# Side chains at the interface of a minibinder and a BglG family antiterminator

The target was a BglG family transcriptional antiterminator from Bacillota.

Target sequence: MIIQRILTNNAVIIQNSNGKEQIVCGKGIGYKKHIGDKIDENIVNQVFVLTRNGLTKQLEELLYDIPIEYVQISNQIIEIAKLDLGRKLNESLLITLSDHLYQSISQFLDGVNLANAFLFDIKQFYEVEYEVGLKALALIEKKLKVKLPEAEAANIALHLVNAGNDDSTLEEIYTMTKIIQSITNIIRHYFSIEFDVKSAYYYRFIVHLKYFARRVLEHKQYHEDDLDLLEIVKTKYKNSYGCVCKIEEFMKKKYDYKLTDEEMQYLTIHIQRVVYKTIKD

Starting binder sequence: MEEIFQIIKELFRDAGGNTKELRFLLAIIIKVLDRYEKQMSEEEIDRFEDLQIEILDRLRENQ

Here is the predicted structure of the unmutated complex.
């Protein structure tokens, strides 16, 4: 393993047998070394191999600006997330989470109050990701001796949500969360209710809203032509349909998004079910 | 009502991912509820309405 570049005393770039560059970490691995030297394999404690084109280069560029320990902690958080979420996470998460943690911890140490306007909503809408965020805070306290507020767990959770969605940016995830919050608030006010946030009916409704909000941002709409179903839904579920008309007005005004008949039908049925169970119970 | 529910449930299982059949089953459930709701117990209504949500879940998964 031959050093191609020296990043820090503790991180170097080598080229593997496939011609791909790897970032290799170890205490003192780059100290008093030069390009062309062999690494001391006995002191290697971590190797980063990113398979997507250009990600290793992006990580190299990040390491000029941030300490390597933020990348190492982010990698540990990502391993926890893979186990707890049970799904693929975009490899770019290592870069974006590392940059986020450096900025947020630096701001916190400078006395900035870390906040998240959607903390309550994130705890409800992204519960599993939020729990991983709490585990991340515990790991950061153990490794860096910094006790971050639970708002930062919510910030980390949104990075995890974004990493499970290859087509989304973090800004889009914030917008999706705002859409879901706005819709649930419209329903609460229209029916004068509070949701039972622990019920399976609420959970399934939130899953539907996540899907809906994503399609709004992607500008994809359902292909549907069944006008008979619309009239059936309007007639049977008139009050819930009235609520969906208010949601339609909000979505058009705020997001310039016109709901399709299919979207209105499915929202009406979902709202009818979740509201009925909330009122009955 | 039990016989109607079992027929719809079997049709739902047999529909698989067919969007037109799933939407047709939604229409059937709504019409059954609209016509017979006053004759149905709360438990029977719950079963039909739960099935509506199961159908919507499958429609979402097909997208």
């Amino acid at each position: 393993m031959i050093i191609q570049r020296i990043l820090t005393n503790n991180a170097v770039i080598i080229q593997n047998s496939n011609g791909k560059e790897q970032i290799v970490c170890g205490k003192g691995i780059g100290y008093k070394k030069h390009i062309g030297d062999k690494i001391d394999e006995n002191i290697v404690n971590q190797v980063f191999v990113l398979t997507r084109n250009g990600l290793t280069k992006q990580l190299e560029e990040l390491l000029y600006d941030i300490p390597i320990e933020y990348v190492q902690i982010s990698n540990q958080i990502i391993e926890i997330a893979k186990l707890d979420l049970g799904r693929k996470l975009n490899e770019s998460l290592l870069i974006t989470l590392s940059d986020h943690l450096y900025q947020s911890i630096s701001q916190f140490l400078d006395g900035v109050n870390l906040a998240n306007a959607f903390l309550f909503d994130i705890k409800q809408f992204y519960e599993v990701e939020y729990e991983v965020g709490l585990k991340a805070l515990a790991l950061i306290e153990k490794k860096l001796k910094v006790k971050l507020p639970e708002a930062e767990a919510a910030n980390i959770a949104l990075h995890l949500v974004n990493a499970g969605n290859d087509d989304s940016t973090l800004e889009e995830i914030y917008t999706m969360t705002k859409i879901i919050q706005s819709i649930t608030n419209i329903i609460r006010h229209y029916f004068s209710i509070e949701f039972d946030v622990k019920s399976a009916y609420y959970y399934r409704f939130i899953v539907h809203l996540k899907y809906f909000a994503r399609r709004v941002l992607e500008h994809k709409q359902y292909h549907e032509d069944d006008l008979d179903l619309l009239e059936i839904v309007k007639t049977k579920y008139k009050n819930s349909y009235g609520c969906v008309c208010k949601i339609e007005e909000f979505m058009k005004k705020k997001y310039d998004y016109k709901l399709t008949d299919e979207e209105m039908q499915y929202l009406t049925i979902h709202i009818q079910r979740v509201v009925y169970k909330t009122i009955k119970d | 009502m039990e016989e109607i529910f079992q027929i719809i449930k079997e049709l739902f299982r047999d529909a698989g991912g067919n969007t037109k059949e799933l939407r047709f089953l939604l229409a059937i459930i709504i019409k059954v509820l609209d016509r017979y709701e006053k004759q149905m117990s709360e438990e029977e209504i719950d079963r039909f309405e739960d099935l509506q949500i199961e159908i919507l879940d499958r429609l979402r998964e097909n997208q």

All structures and all effects of mutations described here were computed predictions, not measurements.

## Helix 2 and the binder's C-terminal end

The E37D form of the binder was predicted to grip the target more tightly than the starting design. E37, in helix 2, had formed a salt bridge with the target's K236, and D37 kept it with a side chain shorter by one methylene. A less flexible acid may lose less freedom on pairing, although the contacts themselves did not explain the gain. This mutant became the incumbent, the best design so far and the base for further mutation.

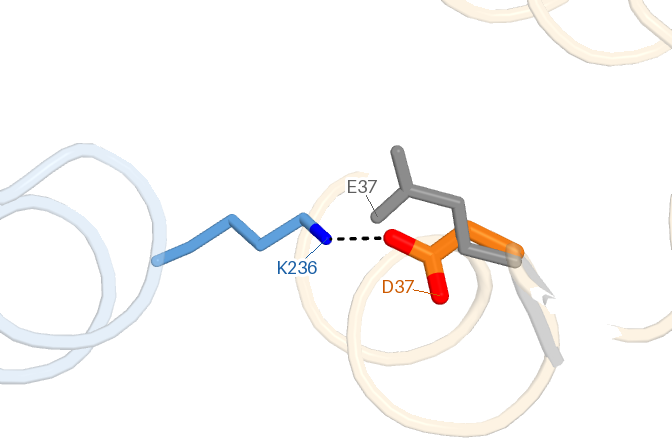
E37D beside the target's K236, with the old side chain in gray, the new one in orange and the target residue in blue. Dashes in these pictures mark polar contacts in a single prediction; some don't hold up in repeat predictions, and the text doesn't count them.

The triple mutation Q52I/D57H/Q63E was predicted to weaken binding. In helix 3, I52 still lay against the target's I269 but could not make the glutamine's hydrogen bond to Y237. H57 rested on the target's R204 and V207, where D57 had formed a salt bridge with R204. At the C terminus, E63 gained a hydrogen bond to the target's Y211 and lost touch with Y222. Packing along helix 2 also shifted. Losing the polar pairings at 52 and 57 was a plausible cost, but no mutation could be singled out. The incumbent stayed.

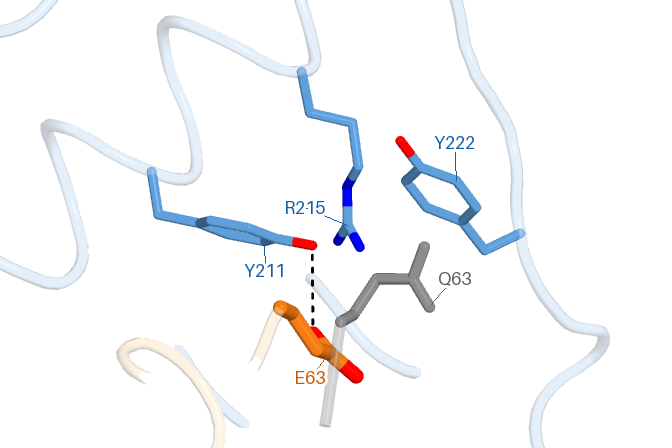
Q63E with the target's Y211, R215 and Y222.

The R23N/A27W/L33W variant's predicted grip was far looser than the incumbent's. All three positions lay in helix 2. R23 had made a salt bridge with the target's E262 and hydrogen bonds to Q265 and Y266. A27 had only grazed the target's L229 and I232, as L33 had its K236 and Y237. The mutant could not be placed reliably on the target, so there were no new contacts to read. Asparagine lacks arginine's reach and charge, and the tryptophans may have been too bulky, but either explanation remained a guess. The mutations were dropped.

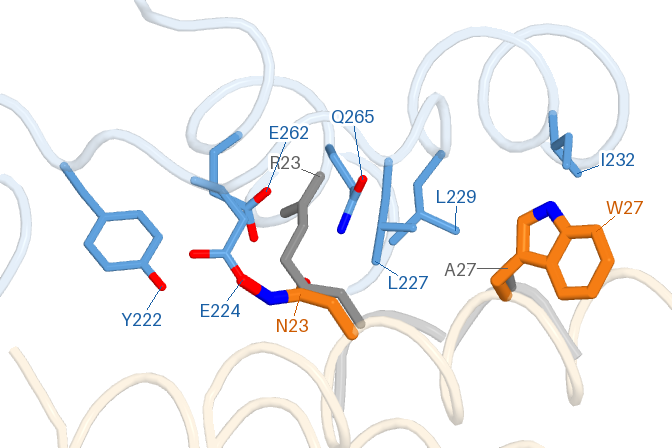
R23N and A27W with nearby target residues, including L229, I232, E262 and Q265.

With L33M/R60E/Q63R made, binding was expected to be better. M33, like the leucine before it, only brushed the target's K236 and Y237. Position 60, in helix 3, stayed against the target's Y211, and its reversed charge added a salt bridge with R215. R63 kept contact with the target's Y222, left Y211 and paired with E262, although this put it near the like charge of R215. The binder's R23 lost its own bridge to E262, while L26 and I45 gained packing on the target's I269 and Y276, respectively. Better charge matching at the C-terminal end probably helped, though the individual effects were not separated. All three mutations joined E37D in the incumbent.

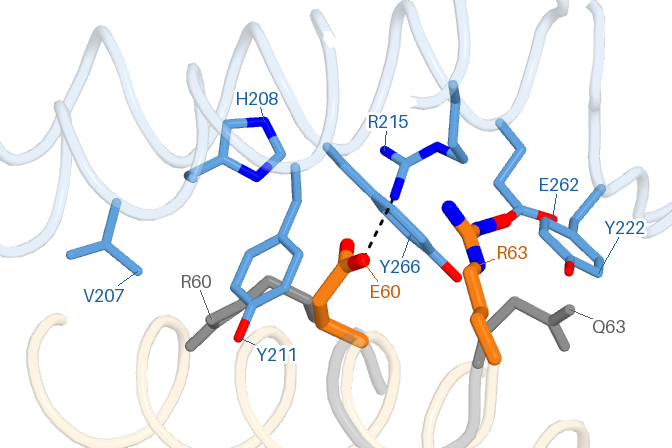
Q63R and R60E among target residues including Y211, R215, Y222 and E262.

## The hydrophobic patches

On the next prediction, L56I made binding stronger. L56, in helix 3, had sat against the target's Y266, I269 and H270, whereas I56 touched only Y266 and I269. Helix 2 adjusted as well: L26 met the target's Y266, and A27 met its L229. The binder's R23 regained its salt bridge to the target's E262, giving up contact with L229 and hydrogen bonds to Q265 and Y266. Isoleucine branches closer to the backbone than leucine, and in this background its shape may have let the helices settle differently. The local contacts alone offered no reason for the gain. L56I was carried forward.

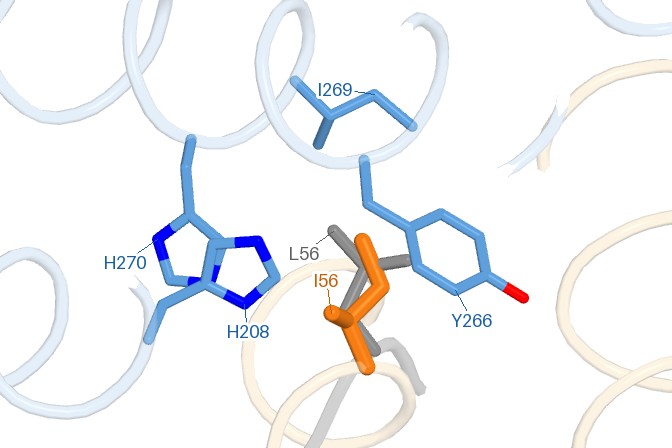
L56I with the target's H208, Y266, I269 and H270.

Swapping in K31M was predicted to leave a weaker binder. K31, in helix 2, had leaned on the target's L229, but methionine only skimmed L229 and I232. A new salt bridge between the binder's R23 and the target's D226 evidently did not compensate. Lysine can lay its hydrocarbon stem on a nonpolar surface while its charged tip stays in water, which may have suited this site better than a wholly nonpolar side chain. The incumbent kept K31.

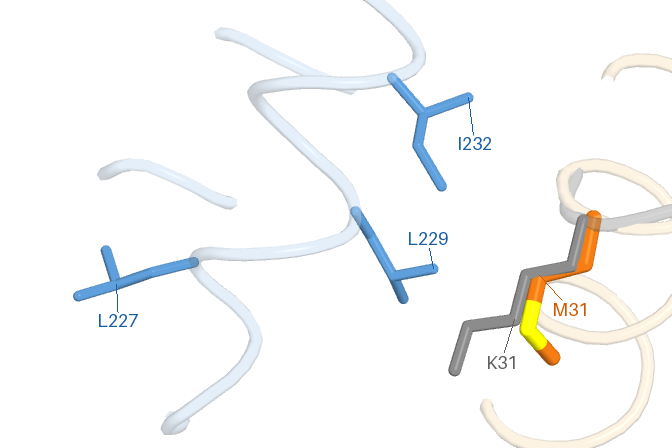
K31M near the target's L227, L229 and I232.

## Helix 3 and the target's arginines

The E54D/L59I/E60D form was predicted to hold the target more tightly. E54 had scarcely reached the target's R204, yet the shorter D54 formed a salt bridge with it. I59 lay on the target's Y266 as leucine had. D60 preserved the contact with the target's Y211 and the bridge to R215, and made a hydrogen bond to H208 where glutamate had simply rested against it. Elsewhere, the binder's D46 lost a backbone hydrogen bond with the target's R273, and E61 drew away from the target's Y211. The shorter acids may have positioned their charges better, but the credit belonged to the set, which entered the incumbent together.

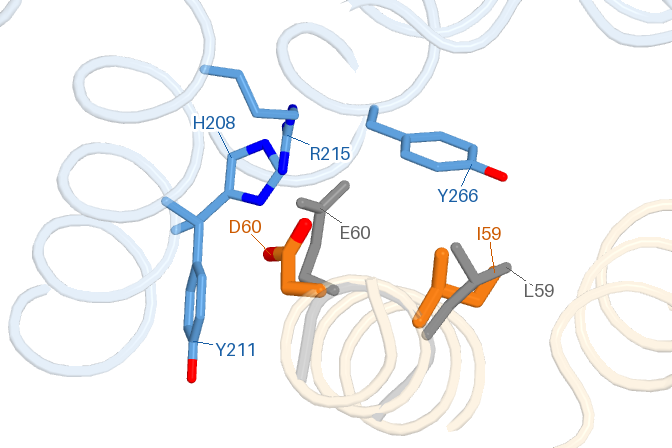
E60D and L59I with the target's H208, Y211, R215 and Y266.

The single mutation I53Y, in the middle of helix 3, was predicted to weaken binding greatly. I53 had nestled among the target's R204, I269, H270 and R273. Tyrosine lost I269, kept the others, reached the target's Y201, and made hydrogen bonds to H270 and the Y201 backbone. Around it, the binder's D50 gained contact with Y201, but E49 and Q52 lost their packing on the target's Y237 and I269, respectively. The large ring probably disturbed a site that fitted a compact aliphatic group. New hydrogen bonds were thus no guarantee of a better interface, and I53 was retained.

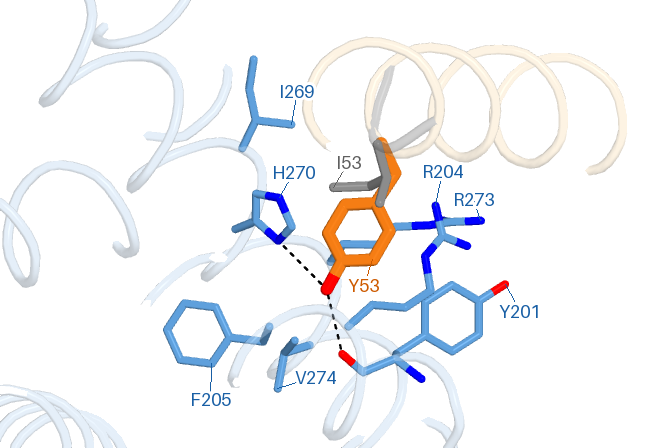
I53Y among target residues including Y201, R204, I269, H270 and R273.

The E49A variant's predicted grip was about as tight as before. E49, in helix 3, had lain against the target's Y237 and R273, with a hydrogen bond to the first and a salt bridge to the second. Alanine kept only a packing contact with R273. Elsewhere, the binder's I30, K31 and E42 picked up contacts with the target's I269, I232 and Y276, respectively, while M33 lost its packing on the target's K236. The acid at 49 may have been dispensable because the binder's D46 and D50 also paired with R273. Without a clear gain, the incumbent was unchanged.

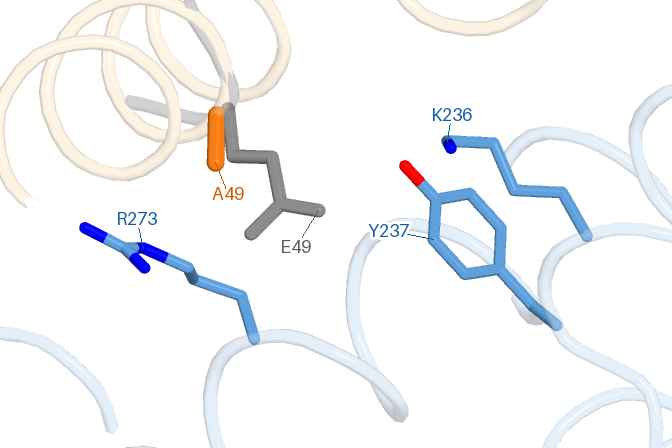
E49A with the target's K236, Y237 and R273.

## Rim and centre of the two-helix face

With F24N made, binding was expected to be comparable. F24, in helix 2, had no consistent contact with the target, and asparagine came only into glancing contact with the target's L227. This position probably lay too far toward the rim for even a large change in chemistry to matter. The mutation was not kept.

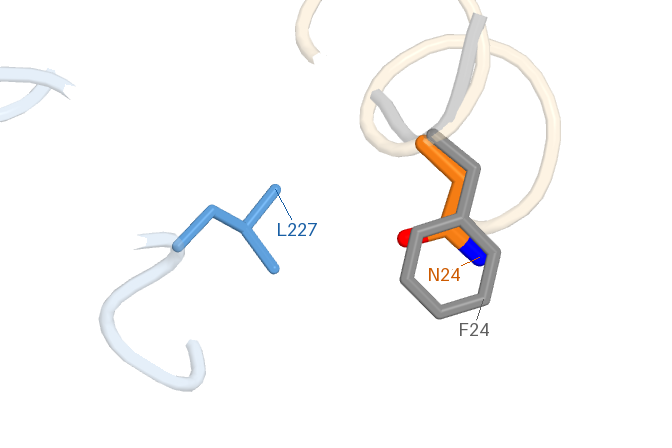
F24N near the target's L227.

As predicted on the incumbent, the reversion I56L made binding little different. Leucine again touched the target's H270 as well as Y266 and I269, while the binder's D57 lost its hydrogen bond to H270. The binder's R23, E42 and D46 gained contacts with the target's L227, Y276 and R273, respectively. Isoleucine had been preferred before positions 54, 59 and 60 last changed, so its advantage apparently depended on its neighbours. The incumbent kept I56.

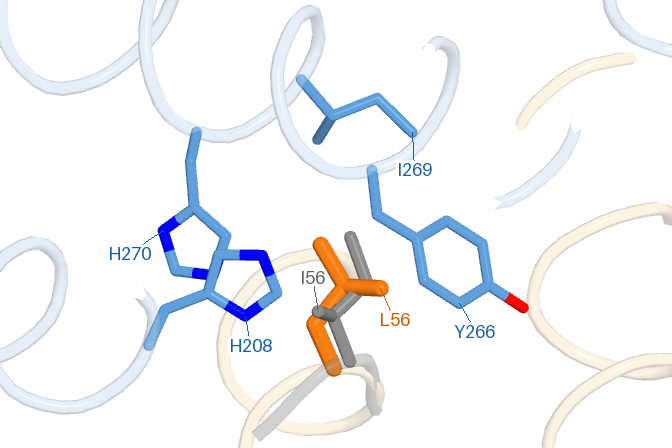
I56L with the target's H208, Y266, I269 and H270.

Swapping in E49Q was predicted to leave an about equally good binder. Glutamine stayed against the target's R273, replaced the salt bridge with a hydrogen bond and lost the contacts with Y237. Among other shifts, the binder's E42 exchanged its bridge to the target's K280 for a hydrogen bond to Y276. Together with E49A, this suggested that position 49 did not need a charge. E49 remained in the incumbent.

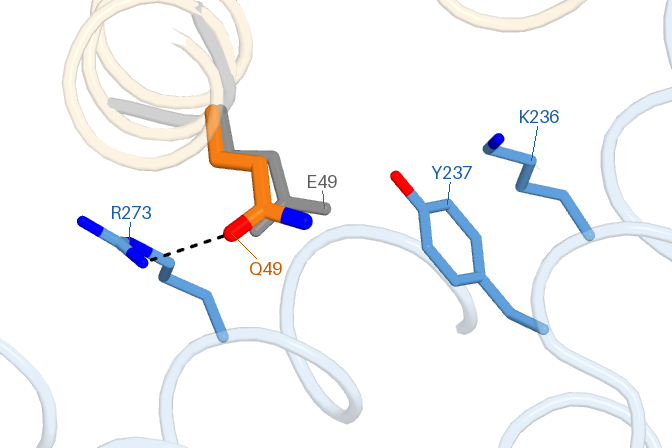
E49Q with the target's K236, Y237 and R273.

The E61D form was predicted to grip the target about as tightly as the incumbent. Near the end of helix 3, E61 had made only marginal contact with the target's Y211. Aspartate formed a hydrogen bond to it, and the binder's D46 recovered its backbone hydrogen bond with the target's R273. A hydrogen bond at the rim competes with water, which may explain the lack of benefit. E61D was not adopted.

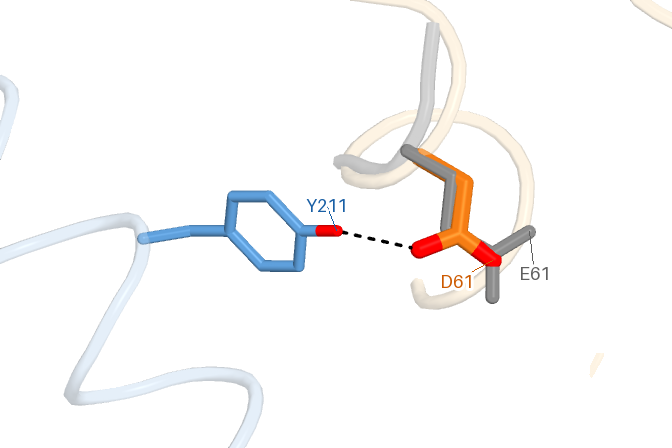
E61D beside the target's Y211.

The L26D/M33Y/E49D variant's computed grip was far looser than before. In helix 2, L26 had rested on the target's Y266 and M33 on its K236, while E49 in helix 3 had engaged the target's Y237 and R273. No trustworthy arrangement of the mutant complex emerged. Putting a charge into the nonpolar contact at 26 was a reasonable suspect, especially as position 49 had tolerated other residues. However, neither the bulkier Y33 nor D49 could be excluded. The incumbent stood.

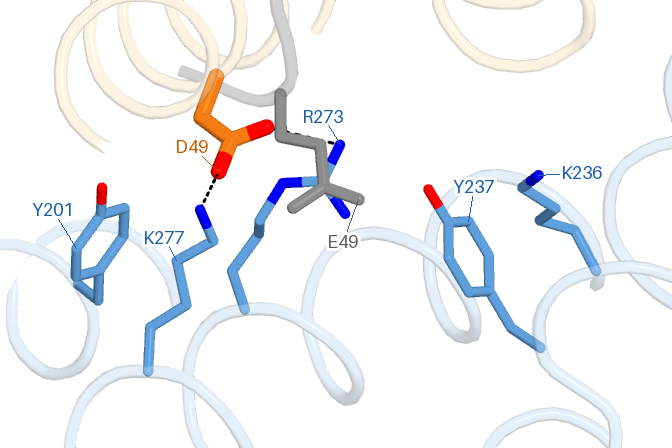
E49D with the target's Y201, K236, Y237, R273 and K277.

## The whole interface

The best design overall was the incumbent established by E54D/L59I/E60D. It carried L33M/E37D/E54D/L56I/L59I/R60D/Q63R relative to the starting binder and was predicted to bind far better, with a confidently modelled interface.

Final binder sequence: MEEIFQIIKELFRDAGGNTKELRFLLAIIIKVMDRYDKQMSEEEIDRFEDLQIDIIDRIDENR

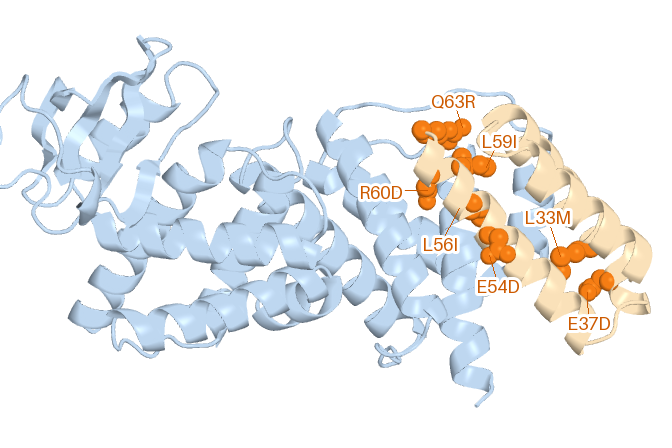
The final complex, with the target in pale blue, the binder in pale orange and the side chains that differ from the start as orange spheres.

The predictions favored a centre of aliphatic side chains. The binder's I53 fitted beside the target's I269 and H270, while L26, I59 and either isoleucine or leucine at 56 covered the target's Y266. In helix 2, A27, I30 and K31 lay on the target's patch around L229.

Around this centre, the predictions favored complementary charges, often supplied by aspartate. Binder acids met target bases: D37 with K236, E42 with K280, D46 with R273 and K277, D50 with R273, D54 and D57 with R204, and D60 with R215. The binder's R23 and R63 faced the target's acidic E224 and E262. Many of these pairings were never tested individually.

Binder positions 24, 49 and 61 tolerated the single mutations tried. The predictions argued against tyrosine at 53 and methionine at 31. With less certainty, because the mutations came in groups, they also argued against a charge at 26, large aromatics at 27 and 33, and giving up the polar pairings of R23, Q52 and D57.